# Mutating a helical minibinder against a fungal cohesin domain-containing protein

A phenylalanine on one β-strand of the target lay beneath both helices of the starting binder. The target was a cohesin domain-containing protein from Mycosphaerellales, and the binder was a 75-residue minibinder.

Target: MRNAAVITSALSLLAASASARIIAIAAPRTVAAGSTVVLQIIAEDDIQANQDVAISFGLESGKAIPNSLGQLLTSKFLGPDMSNIADNFTAHVEIPASMPKGKAALTAFLFSLDGAAYEPNTETFELITTVGKFTSSEYVRSG

Starting design: SSLSPSDRRRMKRRLRKGRRVLQRRFAKLESEAAEESAESSDASELSQMSSLLEAMRETIHALEEMLEQLDEEEQ

Predicted starting complex, target first:
């Protein structure tokens, strides 16, 4: 049973430890065209304030294209509920059936309010996957 | 655990700033795409820029939804 002083200190500590930010994405090493796959959104504890707002995913055959997501797959609203989560979480995306087989760049676009000043910020995360016959159990990570 | 009234007001201010900044970036990129369409008509390049514009539009929508949620919590 915590007293009022301990509760106040614990709440301050919990608020500080609840800060987290998205640092990477991960996807299966191979993905099947026309399938729904699970992406990992990787978050890490951060001592600085942060509010993630939304993350969007796109897929482009071959290499990533500057200032583009290729074909937009989905967007995930992070809202107050999904920001500052220290655990990894997921997004489900459908791989277009028309996607050519071979290497493809998966790009994420993240908008957040970053740091103690909550400055508007955009980030991209990129990884290379392979479009093939089936979705692998192995994952590859951005960065 | 809801925000205090002052924290809620601060968060709304931050979200409005974020929306304003992203709306400006959206308008700039949209204008650049329109100029490029008038000059080069590379449909593939314009289509690729449109996916980023679409992502920005959806993000602006997310910001608006978050602001609506904070307004509802004040009721």
């Amino acid at each position: 049973m915590r007293n009022a002083a301990v509760i106040t200190s614990a709440l301050s500590l919990l608020a500080a430890s609840a800060s987290a930010r998205i640092i990477a994405i991960a996807a299966p090493r191979t993905v099947a065209a026309g399938s729904t796959v699970v992406l990992q959104i990787i978050a890490e504890d951060d001592i600085q304030a942060n509010q993630d707002v939304a993350i969007s995913f796109g897929l482009e055959s071959g290499k990533a294209i500057p200032n583009s997501l290729g074909q937009l797959l989905t967007s995930k609203f992070l809202g107050p509920d999904m920001s500052n989560i220290a655990d990894n979480f997921t997004a489900h995306v459908e791989i277009p059936a028309s996607m050519p087989k071979g290497k493809a760049a998966l790009t994420a676009f993240l908008f957040s309010l970053d740091g103690a000043a909550y400055e508007p910020n955009t980030e991209t995360f990129e990884l290379i996957t392979t479009v093939g016959k089936f979705t692998s159990s192995e994952y590859v990570r951005s960065g | 655990s809801s925000l205090s009234p002052s924290d809620r007001r601060r968060m709304k201010r931050r979200l409005r700033k974020g929306r304003r900044v992203l709306q400006r970036r959206f308008a700039k990129l949209e204008s650049e795409a329109a100029e490029e369409s008038a000059e080069s008509s590379d449909a593939s390049e314009l289509s690729q820029m449109s996916s980023l514009l679409e992502a920005m539009r959806e993000t602006i929508h997310a910001l608006e939804e978050m602001l609506e949620q904070l307004d509802e919590e004040e009721q």

That phenylalanine, target F111, met binder L22 from helix 1 and binder T59 and L63 from helix 2. All structures and changes in binding described here were predicted, and none was measured. Each variant was built on and compared with the working design, the best one so far. Mutations always refer to the binder.

## 1. E54D/E65I/M66V

Predicted binding was weaker with E54D/E65I/M66V. In helix 2, the shorter D54 kept only a trace of the packing E54 had made on target L72, and I65 lost a marginal contact with target F77. V66 packed on F77, whereas M66 had grazed target Q51, V53 and G79. The pose also shifted, and no single mutation could be blamed.

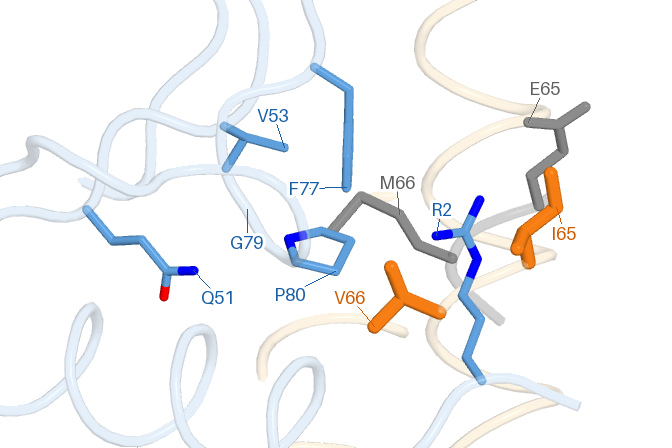
M66V and E65I near target V53, F77 and P80, with old side chains in gray, new ones in orange and target residues in blue. Throughout, dashed lines are the polar contacts of just the one model drawn; only those that persist from model to model count as bonds in the text.

## 2. M11V/E54Q/T59V

Computed binding fell sharply with M11V/E54Q/T59V, and the binder could not be placed reliably. Previously, M11 in helix 1 had brushed target Q51, E54 had rested on target L72, and T59 had packed on target A54 and F111. Valine resembles threonine in shape but lacks its hydroxyl, a difference that was not tested alone here.

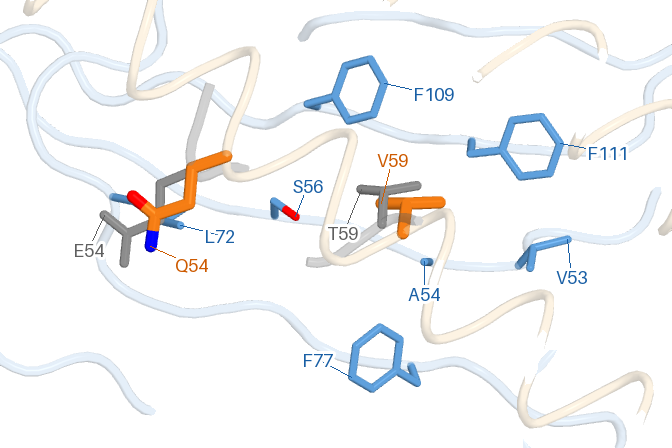
T59V and E54Q near target A54, L72 and F111.

## 3. Q48E

Q48E left predicted binding essentially unchanged and was not kept. Like glutamine, the glutamate in helix 2 packed on target I65 and kept a backbone hydrogen bond to target S68. It brought a like charge close to target E60, apparently at little cost.

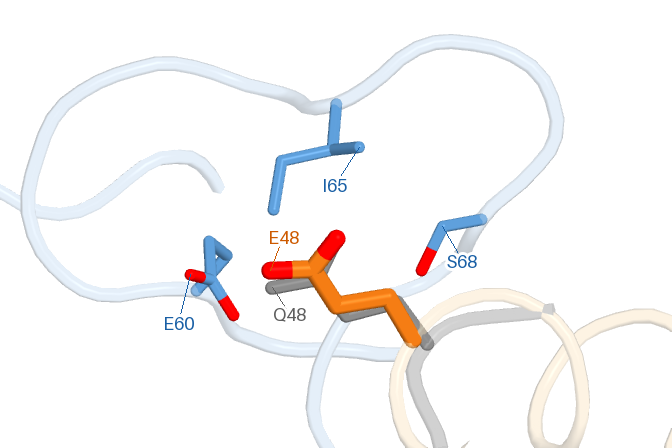
Q48E near target E60, I65 and S68.

## 4. T59N

T59N was expected to hurt binding severely and yielded no dependable model of the complex. Threonine had set its small, branched side chain against target A54 and F111. Asparagine replaces it with a more polar amide, probably a poor match for that nonpolar surface.

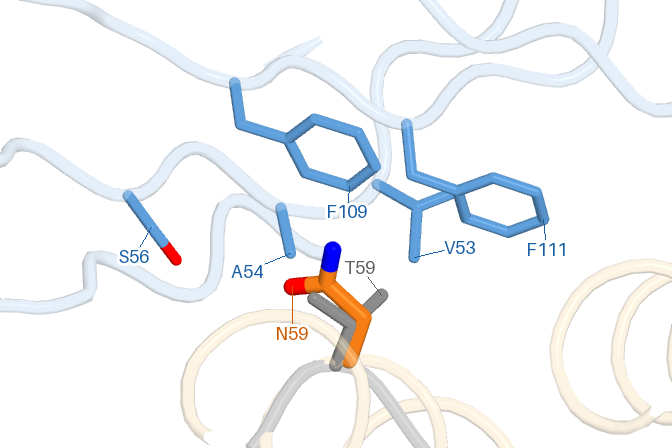
T59N near target V53, A54 and F111.

## 5. M11K/E54L/L63M

With M11K/E54L/L63M, predicted binding was far weaker and the pose became uncertain. L63 in helix 2 had packed on target V53 and F111, where a flexible methionine may fit less well. However, the variant also added a charge near target Q51 and replaced the glutamate on target L72, so the cause remained open.

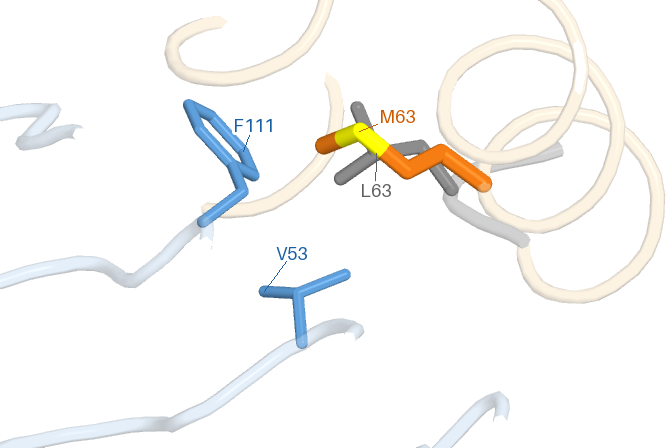
L63M near target V53 and F111.

## 6. L52D

Computed binding went down steeply with L52D, which left no trustworthy bound arrangement. L52 in helix 2 had packed on target N67 and F109. Aspartate likely removed that hydrophobic contact and placed a charge against an aromatic ring, where shedding water is costly.

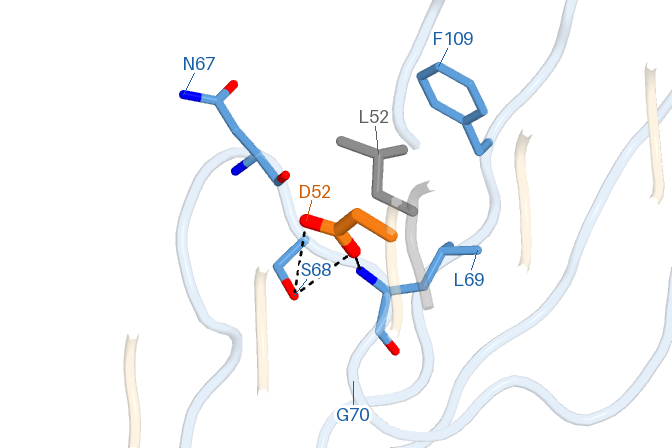
L52D near target N67, L69 and F109.

## 7. R25Y

R25Y made predicted binding much weaker, with no clear placement on the target. R25 in helix 1 had formed a hydrogen bond to target T122. Tyrosine can also donate such a bond, but its rigid ring may have been unable to reproduce the reach and angle of arginine.

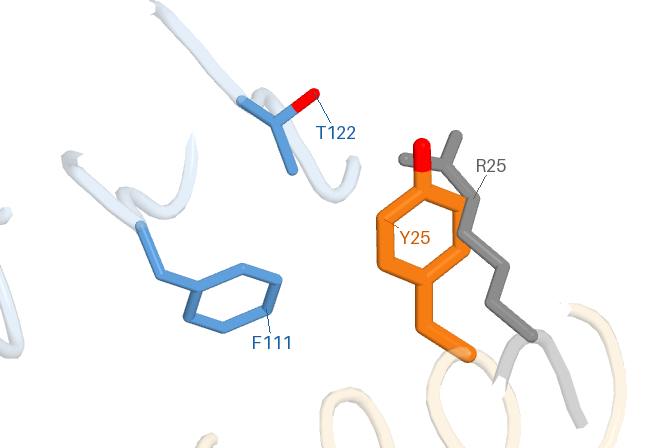
R25Y near target F111 and T122.

## 8. L22F

L22F was expected to hurt greatly, and the modelled complex was unreliable. L22 in helix 1 had packed on target F111. Because the side chain stayed hydrophobic, the loss suggested a problem of shape, with too little room for a second ring.

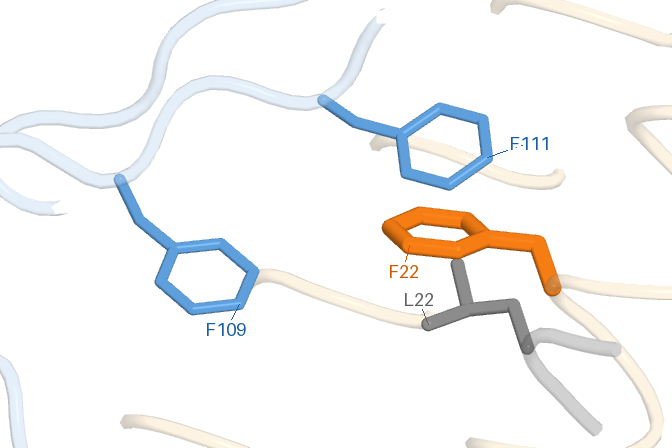
L22F near target F109 and F111.

## 9. K17V/M66S/Q69L

A large drop in computed binding followed K17V/M66S/Q69L, and no convincing pose emerged. K17 in helix 1 had formed a salt bridge with target E119 and packed on target P120. In helix 2, M66 had lightly touched target Q51, V53 and G79, while Q69 had no lasting contact. Valine removed a charge and serine removed nonpolar bulk, but their effects could not be separated.

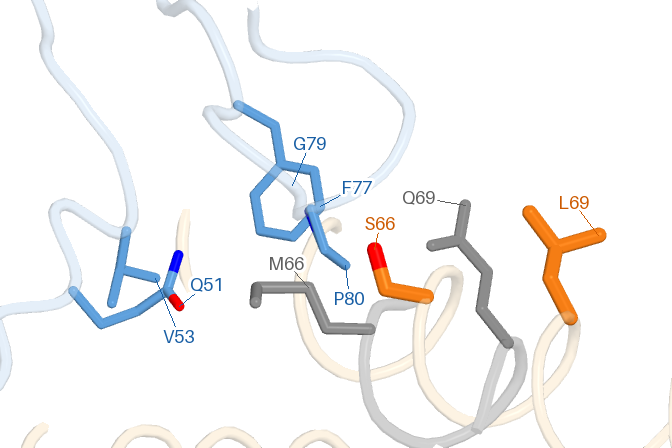
M66S and Q69L near target Q51, V53, F77 and P80.

## 10. L15R

Predicted binding was far weaker with L15R, and the binding mode was unresolved. L15 in helix 1 had only skimmed target L113, too little contact to explain the loss. Arginine may have brought a charge into a nonpolar region or disturbed the binder's own packing.

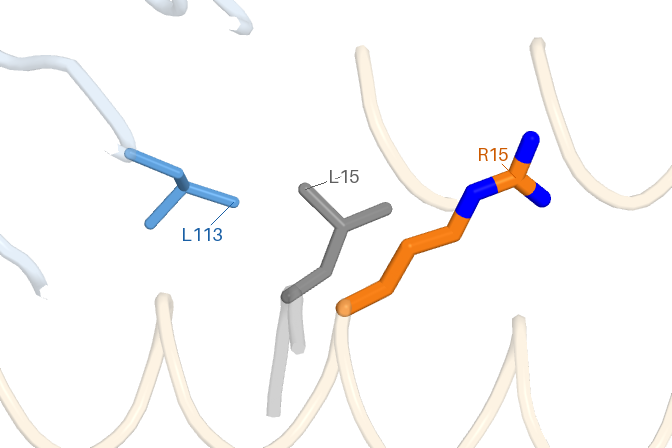
L15R near target L113, with the variant laid onto the earlier design's pose.

## 11. S40G

Computed binding went up with S40G, and this variant became the working design. Neither serine nor glycine at this loop position made steady contact with the target, but binder S51 gained packing on target L69. A more flexible loop may have let helix 2 settle differently, an indirect effect at most.

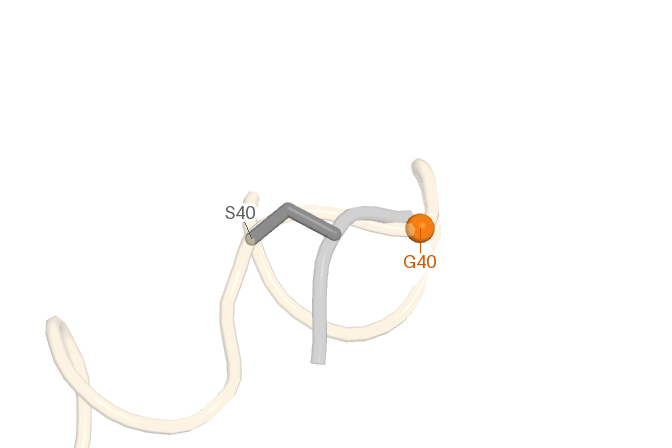
S40G, with no target residue close enough to be drawn.

## 12. T59G

T59G was expected to hurt substantially. Glycine only grazed target V53 and A54, the packing on target F111 disappeared, and binder E58 lost its hydrogen bond to target S75. Glycine probably left a gap and loosened the helix. Together with T59N, this suggested a need for a compact side chain with some nonpolar surface.

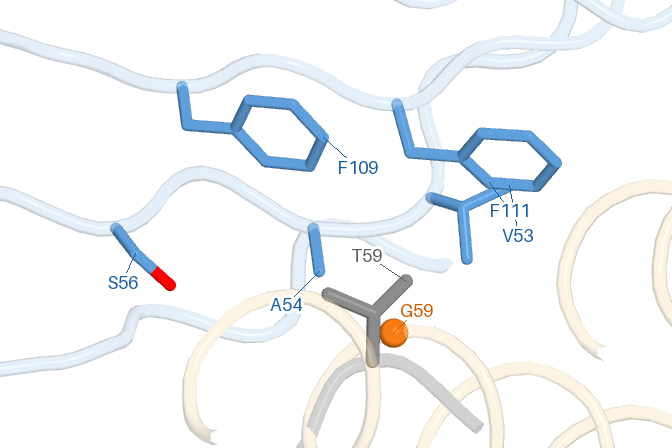
T59G near target V53, A54 and F111.

## 13. R14Y

Predicted binding was stronger with R14Y, which was carried forward. Both arginine and tyrosine at this helix 1 position packed on target Y118, and an uncharged ring may suit that aromatic partner better. The gain came even though binder M66 lost packing on target P80.

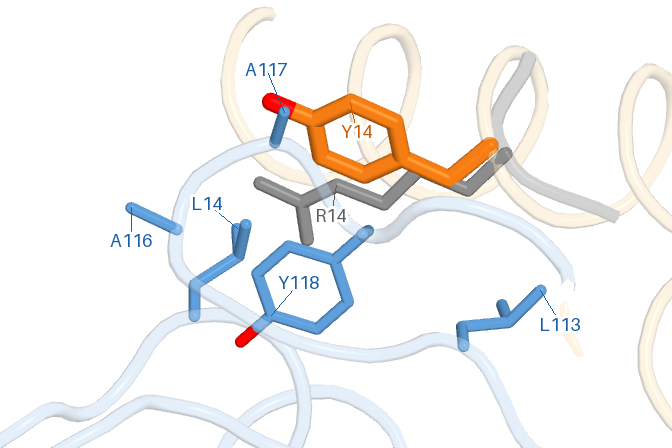
R14Y near target L113, A117 and Y118.

## 14. L3S/M11L/L29I

Computed binding went down with L3S/M11L/L29I. Binder L3, in the N-terminal loop, had packed on target L11, and binder M11 on target L14, while binder L29 in helix 1 had just reached target N67. None of the replacements held a steady contact. The combined loss of peripheral packing plausibly explained the decline.

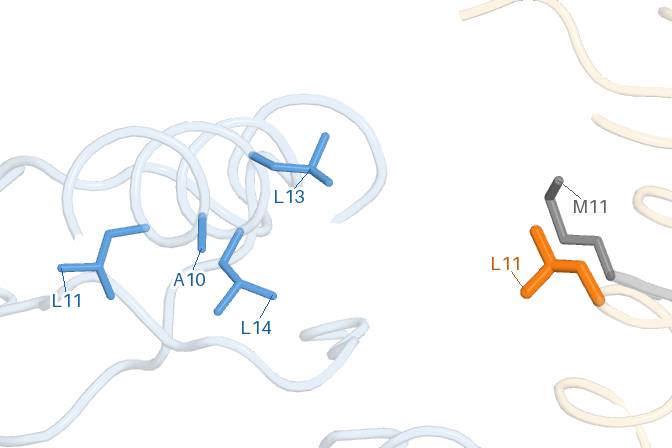
M11L near target A10, L11, L13 and L14.

## 15. Q48R/E58D/E65R

Q48R/E58D/E65R was expected to help and joined the working design. In helix 2, R48 preserved the packing on target I65 and the backbone hydrogen bond to target S68. E58 had by then only packed on target S75, whereas D58 also formed a hydrogen bond to it. R65 lay on target F77 as E65 had, and arginine generally suits aromatic rings.

Elsewhere, binder M11, L29 and M66 gained packing on target Y118, N67 and V53, respectively. The benefit could not be assigned to any one mutation.

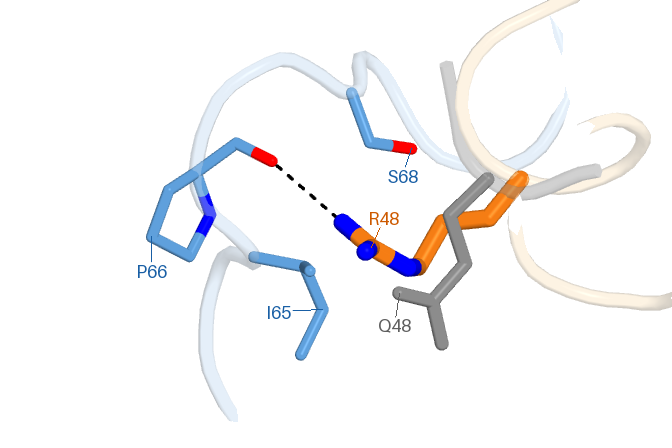
Q48R near target I65, P66 and S68.

## 16. K17E

Predicted binding held roughly level with K17E, and lysine was retained. The charge reversal removed the salt bridge to target E119 and most of the contact with target P120. That ion pair therefore seemed to contribute little, perhaps because water screened it.

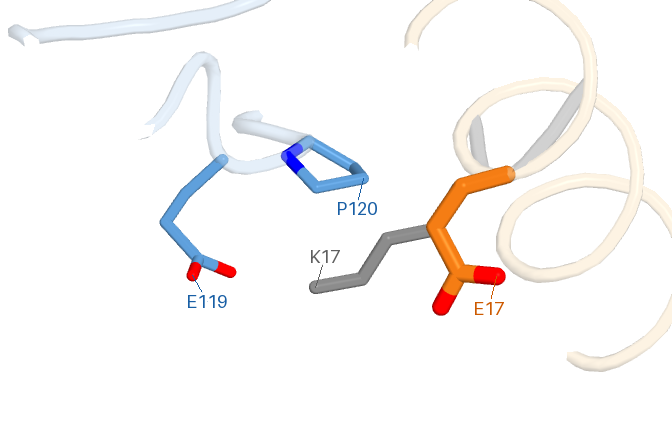
K17E near target E119 and P120.

## 17. M11V/H61D/M66F

M11V/H61D/M66F gave weaker predicted binding and was set aside. The pose shifted, and V11 met target P80 where M11 had met target Y118. F66 packed on target F77 and P80 but lost the contacts of M66 with target Q51, V53 and G79. Position 61 in helix 2 had no steady partner before or after.

Binder Y14 gained a hydrogen bond to target Q51 and packing on Q51 and L113. However, binder L15, L29 and T59 lost their packing on target L113, N67 and F111, respectively, which may have outweighed those gains.

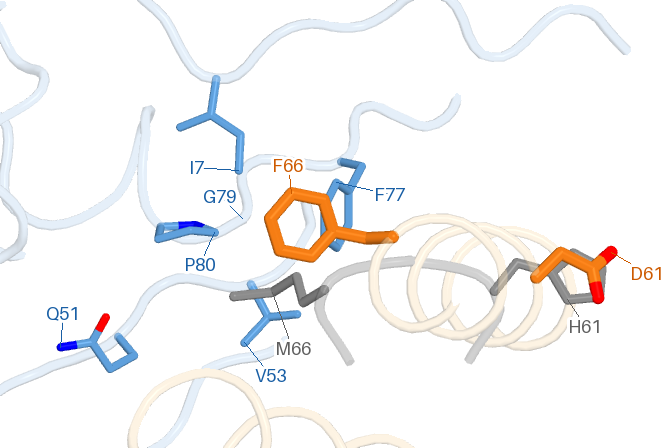
M66F and H61D near target Q51, V53, F77 and P80.

## What the target wants from a binder

The best design carried S40G/R14Y/Q48R/E58D/E65R. Its predicted binding was far stronger than that of the starting design, and its interface was modelled with confidence.

Final design: SSLSPSDRRRMKRYLRKGRRVLQRRFAKLESEAAEESAEGSDASELSRMSSLLEAMRDTIHALERMLEQLDEEEQ

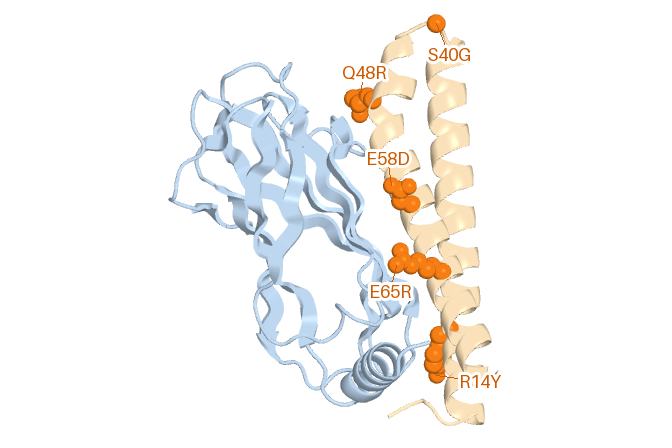
The final complex, with the target in pale blue, the binder in pale orange and side chains that differ from the start as orange spheres.

The predictions favored closely fitted, largely nonpolar side chains over the target's strands: binder L22 on F111, L52 on F109, and T59 on A54 and F111. They also favored binder R25 reaching target T122, L15 beside target L113, Y14 on target Y118, and glycine at loop position 40. Binder R48, D58 and R65 were supported only as a set. Binder M11, E54, L63 and M66 were changed only in combinations, all unfavorable, so the case for keeping them was less direct.

The changes to avoid, according to the predictions, were an aromatic ring at binder position 22 or 25, arginine at 15, aspartate at 52, and asparagine or glycine at 59. Charge mattered little at binder positions 17 and 48 when tested singly, making them the more forgiving places to vary.